# Fitting an antibody to a cytochrome b5 domain

A protein surface that mixes aromatic rings, lysines and exposed loop backbone poses an awkward chemical problem. A binder has to cover the greasy parts while giving any polar group it buries a substitute for water. Here that surface belongs to a cytochrome b5 heme-binding domain-containing protein from the flowering plants (Mesangiospermae), and the binder is an antibody Fv.

Target sequence: MDLTPQQLIQFNGSDPSKPIYVAINGRIYDVTAGKSFYGPGGAYAMFAGKDASRALAKMSKNEEDICPNLDGLSEKEMDVLNDWVKKFEAKYPVVGRVVS

Starting antibody: VH: EVQLVQSGAEVKKPGESLKISCKGSGYSFTDYWIAWVRQMPGKGLEWMGMIYPWDSYTRYSPSFQGQVTISADKSITTAYLQWSSLKASDTAMYYCAREDPKHGQSLAYWGQGTLVTVSS VL: DIVMTQTPLSSPVTLGQPASISCRSSQSLEELLLYTFLSWLQQRPGQPPRLLIYKASSRASGVPDRFSGSGAGTDFTLKISRVEAEDVGVYYCMQSNDEPITFGGGTKVEIK

Computed backbone of the complex, before any changes:
């Protein structure tokens, strides 16, 4: 399914009838199986319902880095992001794409 | 003063049902995962599964899936571990513990344990 | 499942001497943002487990500074710099990096 950033927020774990989604590099991952990490009260709850691309590339929890913007990232930071994409692809199902 | 207080020891026969409890106090009960951990006599620790009491979302270890039921009643801040038909091999100490994301998803707070003895 | 291998199984120690406990995981425990989801628990005789160390090296509240944790990736160590009588018990490493949560087999620390 294709979701806008505004629609993606609905999948942040606040509604227990909905799955939990994280977007990375334009893809939406269903991380509901990782609810202990990404759900309310989890260590990574700040990423739920959001695009974590820049945060993962920079290995950052800062709110300003929880966004899709990859401008100005070094080659090493892009390699880190690509490694995280591979890890998410192996662990969580892809359920859609983020669209504007 | 986070506290987890478990129900008392149980002596049961094979085939009987059992539901033991873990009452949380001193914190917002629905905001934290509660895990159940088994310790067989003279043995180590085994994670059985966990529940998020806000919505009762539950995860099980593959070793315990279908063997027990984990539940919670948030109105009385209590988590439960339940067997429909006990076996002698269920004789063990059972702990509840609260997960804590500030402590790296560790089990930071533990109940006192409930001894379950299943014998004929 | 992530297998946690603890050594030694038993550590008899003279009072005031150091003890060292090793824990090796079958997979790296670094997941996201360099967090290490490795904890150490102490279980004194007849008591429930107690959290000693979280995130590999951080002491939990009320834990004396003679307890220290170190390590990263797959190899972790708990050290007790000077063993006291109250330190007798079984010590477990625990990983919460991936489900199922798994524990080491335990190390019994006892006074010889």
């Amino acid at each position: 399914m294709d979701l806008t950033p505004q629609q993606l927020i609905q999948f942040n774990g606040s509604d227990p009838s909905k799955p939990i989604y994280v977007a990375i590099n334009g893809r939406i991952y269903d991380v509901t199986a990782g609810k202990s990490f990404y759900g309310p009260g989890g260590a990574y709850a700040m990423f739920a319902g959001k695009d974590a691309s820049r945060a993962l590339a920079k290995m950052s929890k800062n709110e300003e880095d929880i966004c899709p913007n990859l401008d100005g990232l070094s080659e090493k930071e892009m390699d880190v992001l690509n490694d995280w994409v591979k890890k998410f692809e192996a662990k969580y199902p892809v359920v859609g794409r983020v669209v504007s | 003063e986070v506290q987890l207080v478990q129900s008392g020891a149980e002596v049961k026969k094979p085939g009987e049902s059992l539901k033991i409890s873990c009452k949380g106090s001193g914190y917002s009960f629905t905001d934290y995962w509660i895990a159940w951990v088994r310790q067989m006599p003279g043995k180590g620790l085994e994670w059985m599964g966990m529940i998020y009491p806000w919505d009762s979302y539950t995860r099980y270890s593959p070793s315990f899936q279908g063997q027990v039921t984990i539940s919670a009643d948030k109105s009385i801040t209590t988590a439960y571990l339940q067997w429909s038909s006990l076996k002698a091999s269920d004789t063990a100490m059972y702990y509840c513990a609260r997960e804590d994301p500030k402590h790296g998803q560790s089990l930071a707070y533990w109940g006192q344990g409930t001894l379950v003895t299943v014998s004929s | 499942d992530i297998v946690m291998t603890q050594t030694p199984l038993s550590s008899p120690v003279t009072l005031g001497q150091p003890a060292s406990i090793s824990c090796r995981s079958s997979q790296s425990l670094e997941e996201l943002l360099l967090y290490t989801f490795l904890s150490w628990l102490q279980q004194r005789p007849g008591q429930p487990p107690r959290l000693l160390i979280y995130k590999a090296s951080s002491r939990a509240s009320g834990v004396p500074d003679r307890f220290s944790g170190s390590g990263a990736g797959t190899d972790f160590t708990l050290k007790i710099s000077r063993v006291e009588a109250e330190d007798v018990g079984v010590y477990y490493c625990m990983q919460s990096n991936d489900e199922p949560i798994t524990f080491g087999g335990g190390t019994k620390v006892e006074i010889k």

Residues are numbered sequentially along each chain, not by an antibody convention. Each mutant is compared with the reference, meaning the best design up to that point. All structures and outcomes here are computed predictions, untested by experiment.

## The light chain around target Y44 and F37

With light-chain L32K, the antibody is predicted to bind less strongly. The starting leucine, in CDR-L1, rests against target Y44, L56 and W84, whereas the mutant cannot be placed with confidence. A charged amine is probably a poor fit among these hydrophobic side chains, and leucine stays.

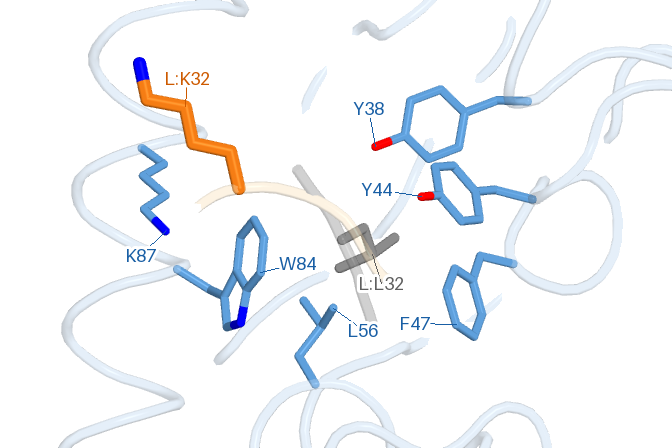
Light-chain L32K laid onto the reference pose, with the old side chain gray, the new one orange, and target Y38, Y44, F47, L56, W84 and K87 blue. The close-ups each come from a single predicted structure, whose polar contacts are dashed; a bond that most other predictions lack is treated as absent in the text.

The predicted effect of light-chain L33I+F37Y on binding is negative. In the reference, light-chain L33 lies along target M59, S60 and K61, and light-chain F37 meets target F37 and Y44. The mutant has no reliable pose. Either isoleucine's branch near the backbone or tyrosine's hydroxyl could disturb the fit, and neither substitution is kept.

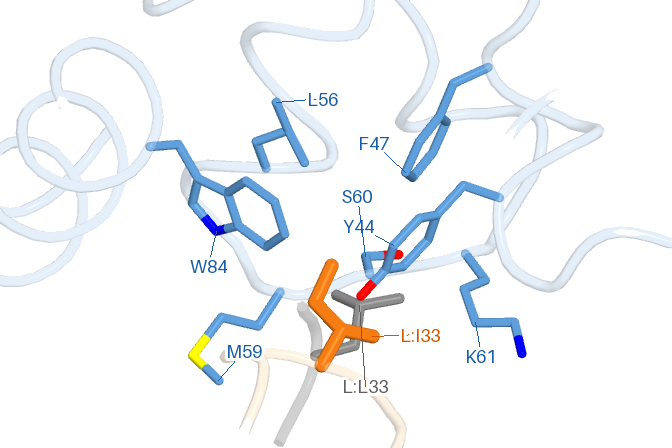
Light-chain L33I, shown with target residues including Y44, M59, S60 and K61.

According to the structural model, light-chain S96N increases binding, and this mutant becomes the reference. Serine and asparagine both only graze target F37 from this CDR-L3 position, while heavy-chain Y52 loses its hydrogen bond to the backbone of target P40. The contacts do not explain the gain.

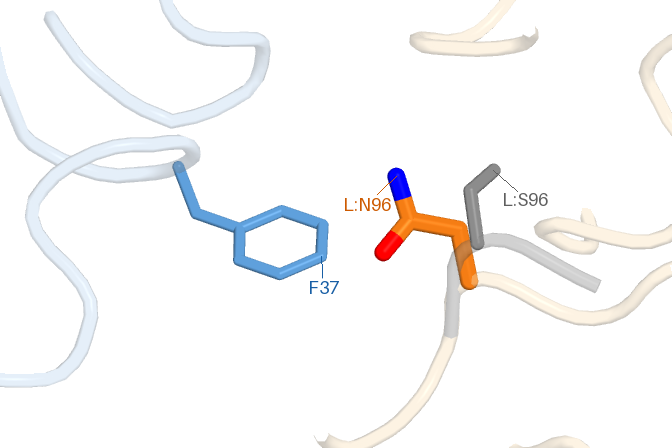
Light-chain S96N beside target F37.

## The heavy chain along target T32 to A43

Under heavy-chain Y57H, the interface is expected to become much weaker. This CDR-H2 tyrosine hydrogen-bonds to the backbone of target T32 and leans on T32 and K35. Histidine is shorter and may be unable to do both jobs, though the mutant's placement is too uncertain to show this.

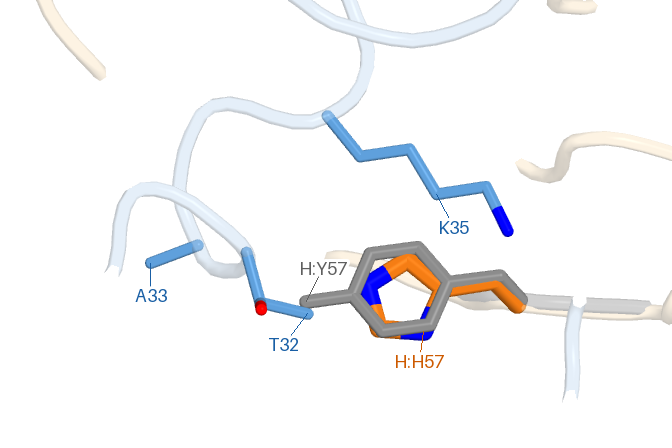
Heavy-chain Y57H laid onto the reference pose, near target T32, A33 and K35.

If the reference takes heavy-chain Y52A, it is predicted to bind far less strongly. The tyrosine now sits against target K35, and trimming it to a methyl group leaves no dependable pose. Since its hydrogen bond to target P40 is already gone, the ring's bulk is probably what matters.

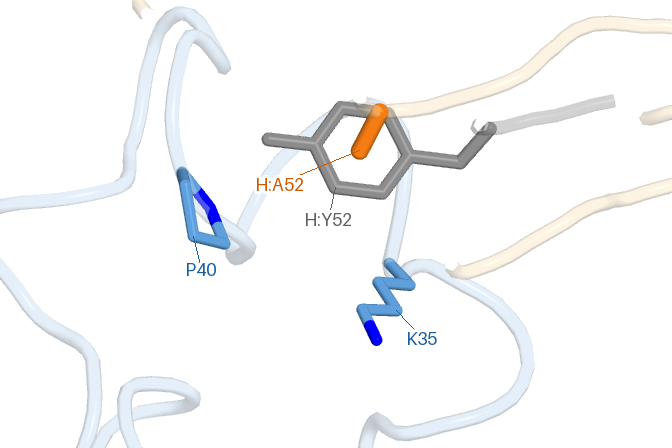
Heavy-chain Y52A with target K35 and P40.

The computed effect of heavy-chain Q105G is strongly negative. From CDR-H3, the glutamine hydrogen-bonds to the backbone of target S36 and A43 and contacts target F37. Glycine removes the side chain and may loosen the loop, and the model finds no convincing arrangement for the complex.

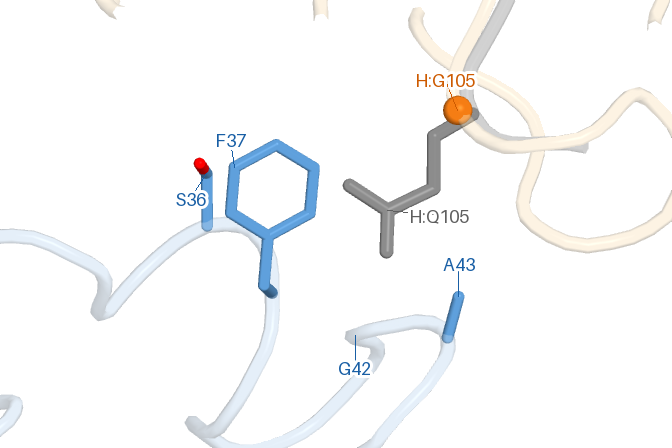
Heavy-chain Q105G with target S36, F37, G42 and A43.

In the model, heavy-chain Q105M also sharply decreases binding, again without a trustworthy pose. Methionine is about as long as glutamine but lacks its amide. Taken with the glycine mutant, this suggests that filling the space is not enough, and that the target backbone needs a hydrogen-bonding partner. None of these heavy-chain substitutions is kept.

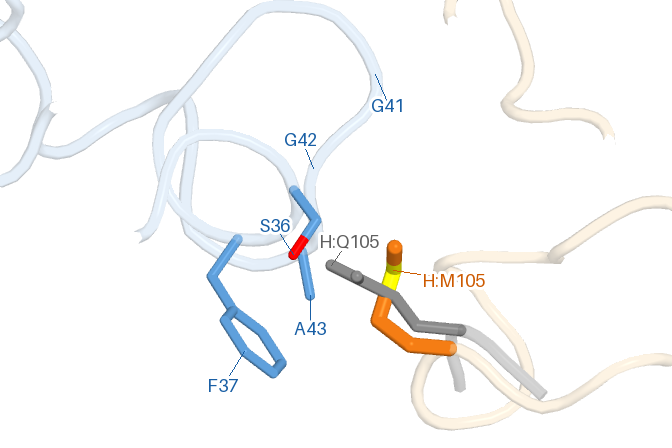
Heavy-chain Q105M with target S36, F37, G41, G42 and A43.

## Acidic residues around the interface

Under light-chain E99H, the modelled interface becomes much weaker. The glutamate only brushes target A33 and S36, yet the histidine mutant cannot be positioned reliably. Losing negative charge near a lysine-bearing surface might matter, but direct contacts do not account for so large a drop. Glutamate stays.

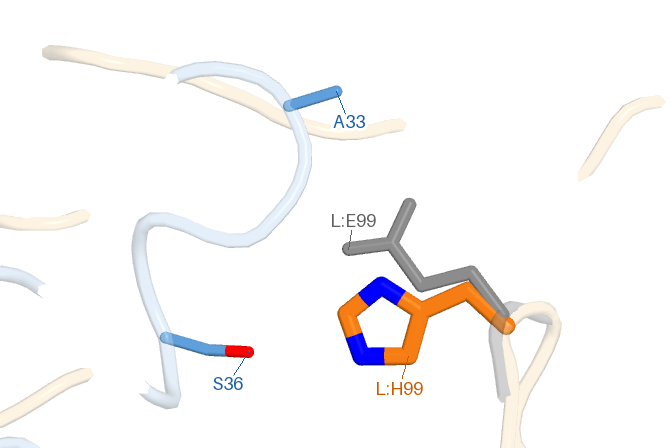
Light-chain E99H near target A33 and S36.

With heavy-chain D55P + light-chain D98Y, the antibody is expected to bind far less strongly. In the reference, heavy-chain D55 touches target P16 and forms a salt bridge with target K35, while light-chain D98 pairs with target K91. The mutant lacks both carboxylates, and proline may also distort CDR-H2. Its pose is unresolved, and the pair is set aside without showing which substitution does the harm.

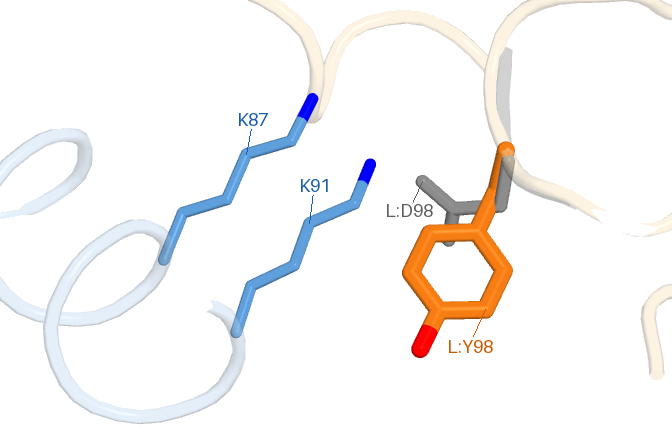
Light-chain D98Y laid onto the reference pose, beside target K87 and K91.

The predicted effect of heavy-chain E99L is positive, and it joins light-chain S96N in the reference. Like the glutamate before it, this CDR-H3 leucine hardly reaches target S36. The changes appear elsewhere: light-chain Y35 settles against target Y44 and hydrogen-bonds to target K61, as in the starting design, and light-chain N96 closes onto target F37. The benefit is probably indirect, perhaps through better seating of the neighbouring loops.

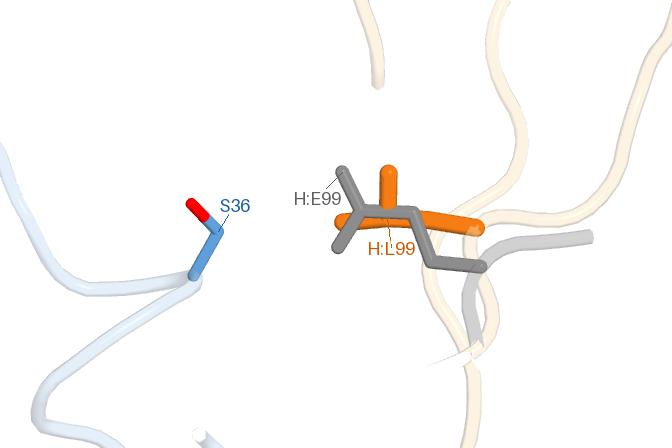
Heavy-chain E99L near target S36.

## CDR-L1 beside target Y44 and W84

According to the model, light-chain E30L+E31D increases binding, and both substitutions are carried forward. Light-chain E30 has no steady target contact, while its replacement skims target W84 and K87. Light-chain E31 only grazes target Y44 and W84, but the shorter aspartate rests against Y44 and hydrogen-bonds to it. Light-chain L32 also regains contact with target L56. The hydrogen bond is a plausible contributor, although neither substitution is tested alone.

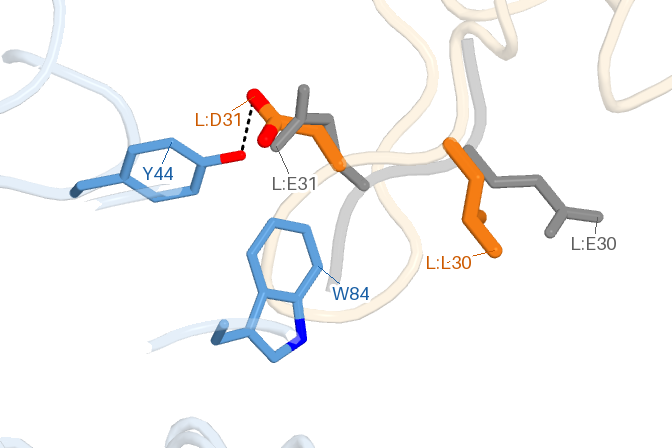
Light-chain E30L+E31D with target Y44 and W84.

Under light-chain L32G, the interface is predicted to weaken. By now the leucine nestles among target Y38, Y44, L56, W84 and F88, with its backbone hydrogen-bonded to Y44. Glycine retains only a faint touch on W84. Light-chain D31 also loses its hold on target Y44, and light-chain L33 leaves target S60. Like the lysine mutant, this points to a need for hydrophobic bulk, and leucine remains.

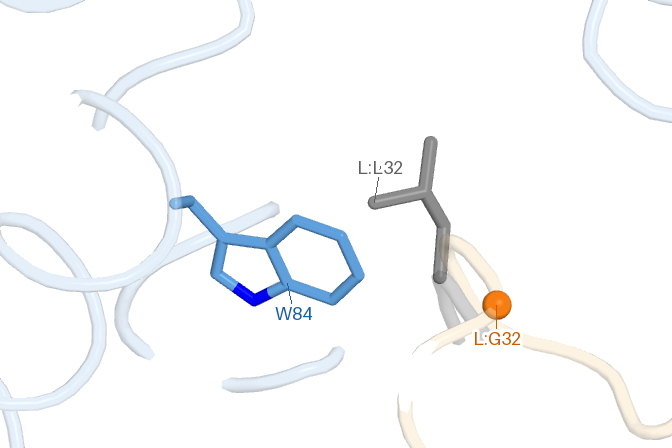
Light-chain L32G near target W84, with the reference antibody laid onto the new pose.

## The heavy-chain loops and CDR-L3

If the reference takes heavy-chain Y32I+Q105G, it is expected to bind much less strongly. Heavy-chain Y32, in CDR-H1, has no consistent target contact, whereas Q105 bonds to the backbone of target S36 and A43 and lies against target F37 and A43. No credible pose emerges. Losing glutamine is the likelier cause, but this mutant cannot separate the two.

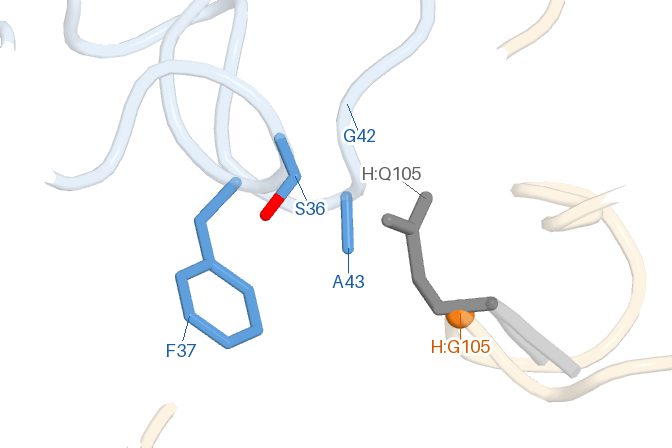
Heavy-chain Q105G from the double mutant, with target S36, F37, G42 and A43.

The computed effect of heavy-chain Q105G alone, on the same reference, is again strongly negative, and the placement is again uncertain. Removing glutamine is thus enough for a large loss, leaving the role of heavy-chain Y32I unknown. The gains elsewhere apparently cannot replace its bonds to the target backbone, and both mutants are dropped.

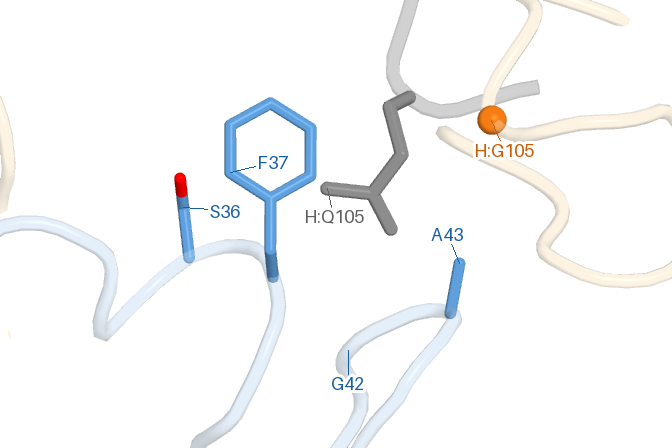
Heavy-chain Q105G with target S36, F37, G42 and A43.

According to the model, light-chain D98Y alone greatly decreases binding, so aspartate stays. The salt bridge to target K91 gives way to glancing contact with K87 and K91. Heavy-chain W54 picks up target P16, but heavy-chain Q105 loses its bond to target A43, light-chain L32 leaves target F88, and light-chain N96 leaves target F37. The charge pair seems to help align the wider interface. Its loss could explain the earlier result with heavy-chain D55P, whose own effect remains unknown.

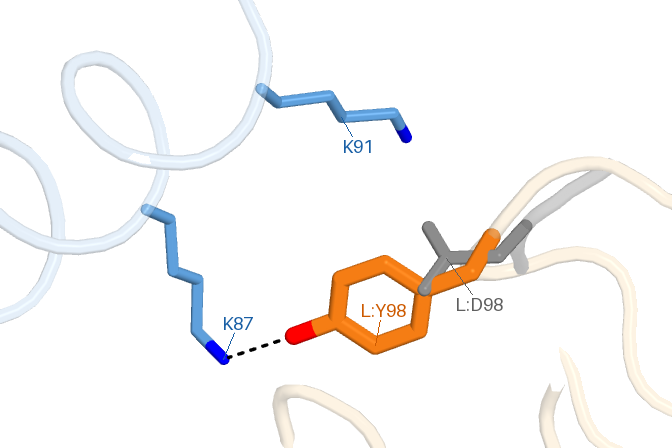
Light-chain D98Y with target K87 and K91.

## CDR-L1 along target M59 to K61

Under light-chain L33G, the predicted interface becomes neither clearly stronger nor weaker, and the reference stands. Leucine contacts target Y44, F47, M59, S60 and K61, while glycine merely skirts Y44, M59 and W84. Its neighbours adjust: light-chain D31 trades its contacts with target Y44 for a backbone hydrogen bond to target K87, and light-chain L32 loses target Y38. Light-chain L34 now lies against target Y44 and bonds to it through its own backbone. This rearrangement may offset the missing side chain.

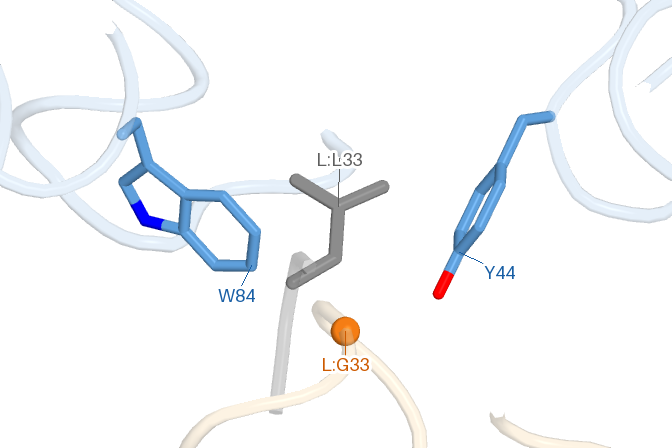
Light-chain L33G near target Y44 and W84, with the reference antibody laid onto the new pose.

## The interface as a whole

The best design of the series carries heavy-chain E99L and light-chain E30L+E31D+S96N. It ranks far above the start in predicted binding, and its interface is modelled with confidence.

Final antibody: VH: EVQLVQSGAEVKKPGESLKISCKGSGYSFTDYWIAWVRQMPGKGLEWMGMIYPWDSYTRYSPSFQGQVTISADKSITTAYLQWSSLKASDTAMYYCARLDPKHGQSLAYWGQGTLVTVSS VL: DIVMTQTPLSSPVTLGQPASISCRSSQSLLDLLLYTFLSWLQQRPGQPPRLLIYKASSRASGVPDRFSGSGAGTDFTLKISRVEAEDVGVYYCMQNNDEPITFGGGTKVEIK

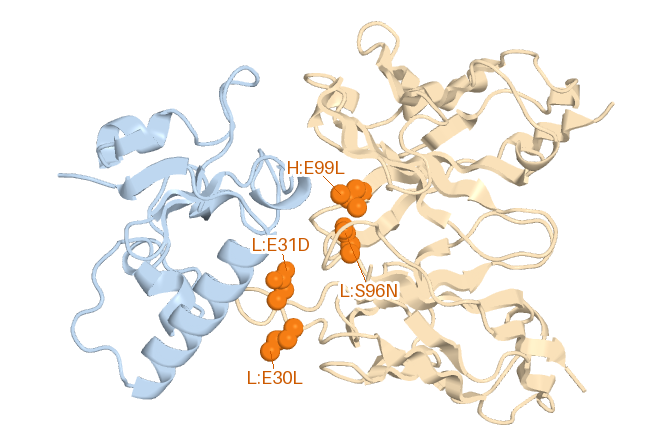
The final complex, with the target pale blue, the antibody pale orange and the side chains that differ from the start as orange spheres.

The predictions favor a hydrophobic side chain at light-chain 32, among the aromatics around target Y44 and W84, and a carboxylate at light-chain 98 facing target K91. In the heavy chain, they favor glutamine at 105 for bonding to the target backbone, and tyrosines at 52 and 57 beside target K35. They also prefer heavy-chain L99, light-chain N96 and light-chain E99, for reasons that direct contacts leave unclear, along with light-chain L30 and D31 as a pair.

The changes to avoid are adding positive charge or removing bulk at light-chain 32, shrinking those tyrosines, and giving up the glutamine's amide or the salt bridge to target K91. Extensive contact alone does not make a residue essential: light-chain L33 touches a broad patch of the target, yet glycine there is predicted to serve about as well.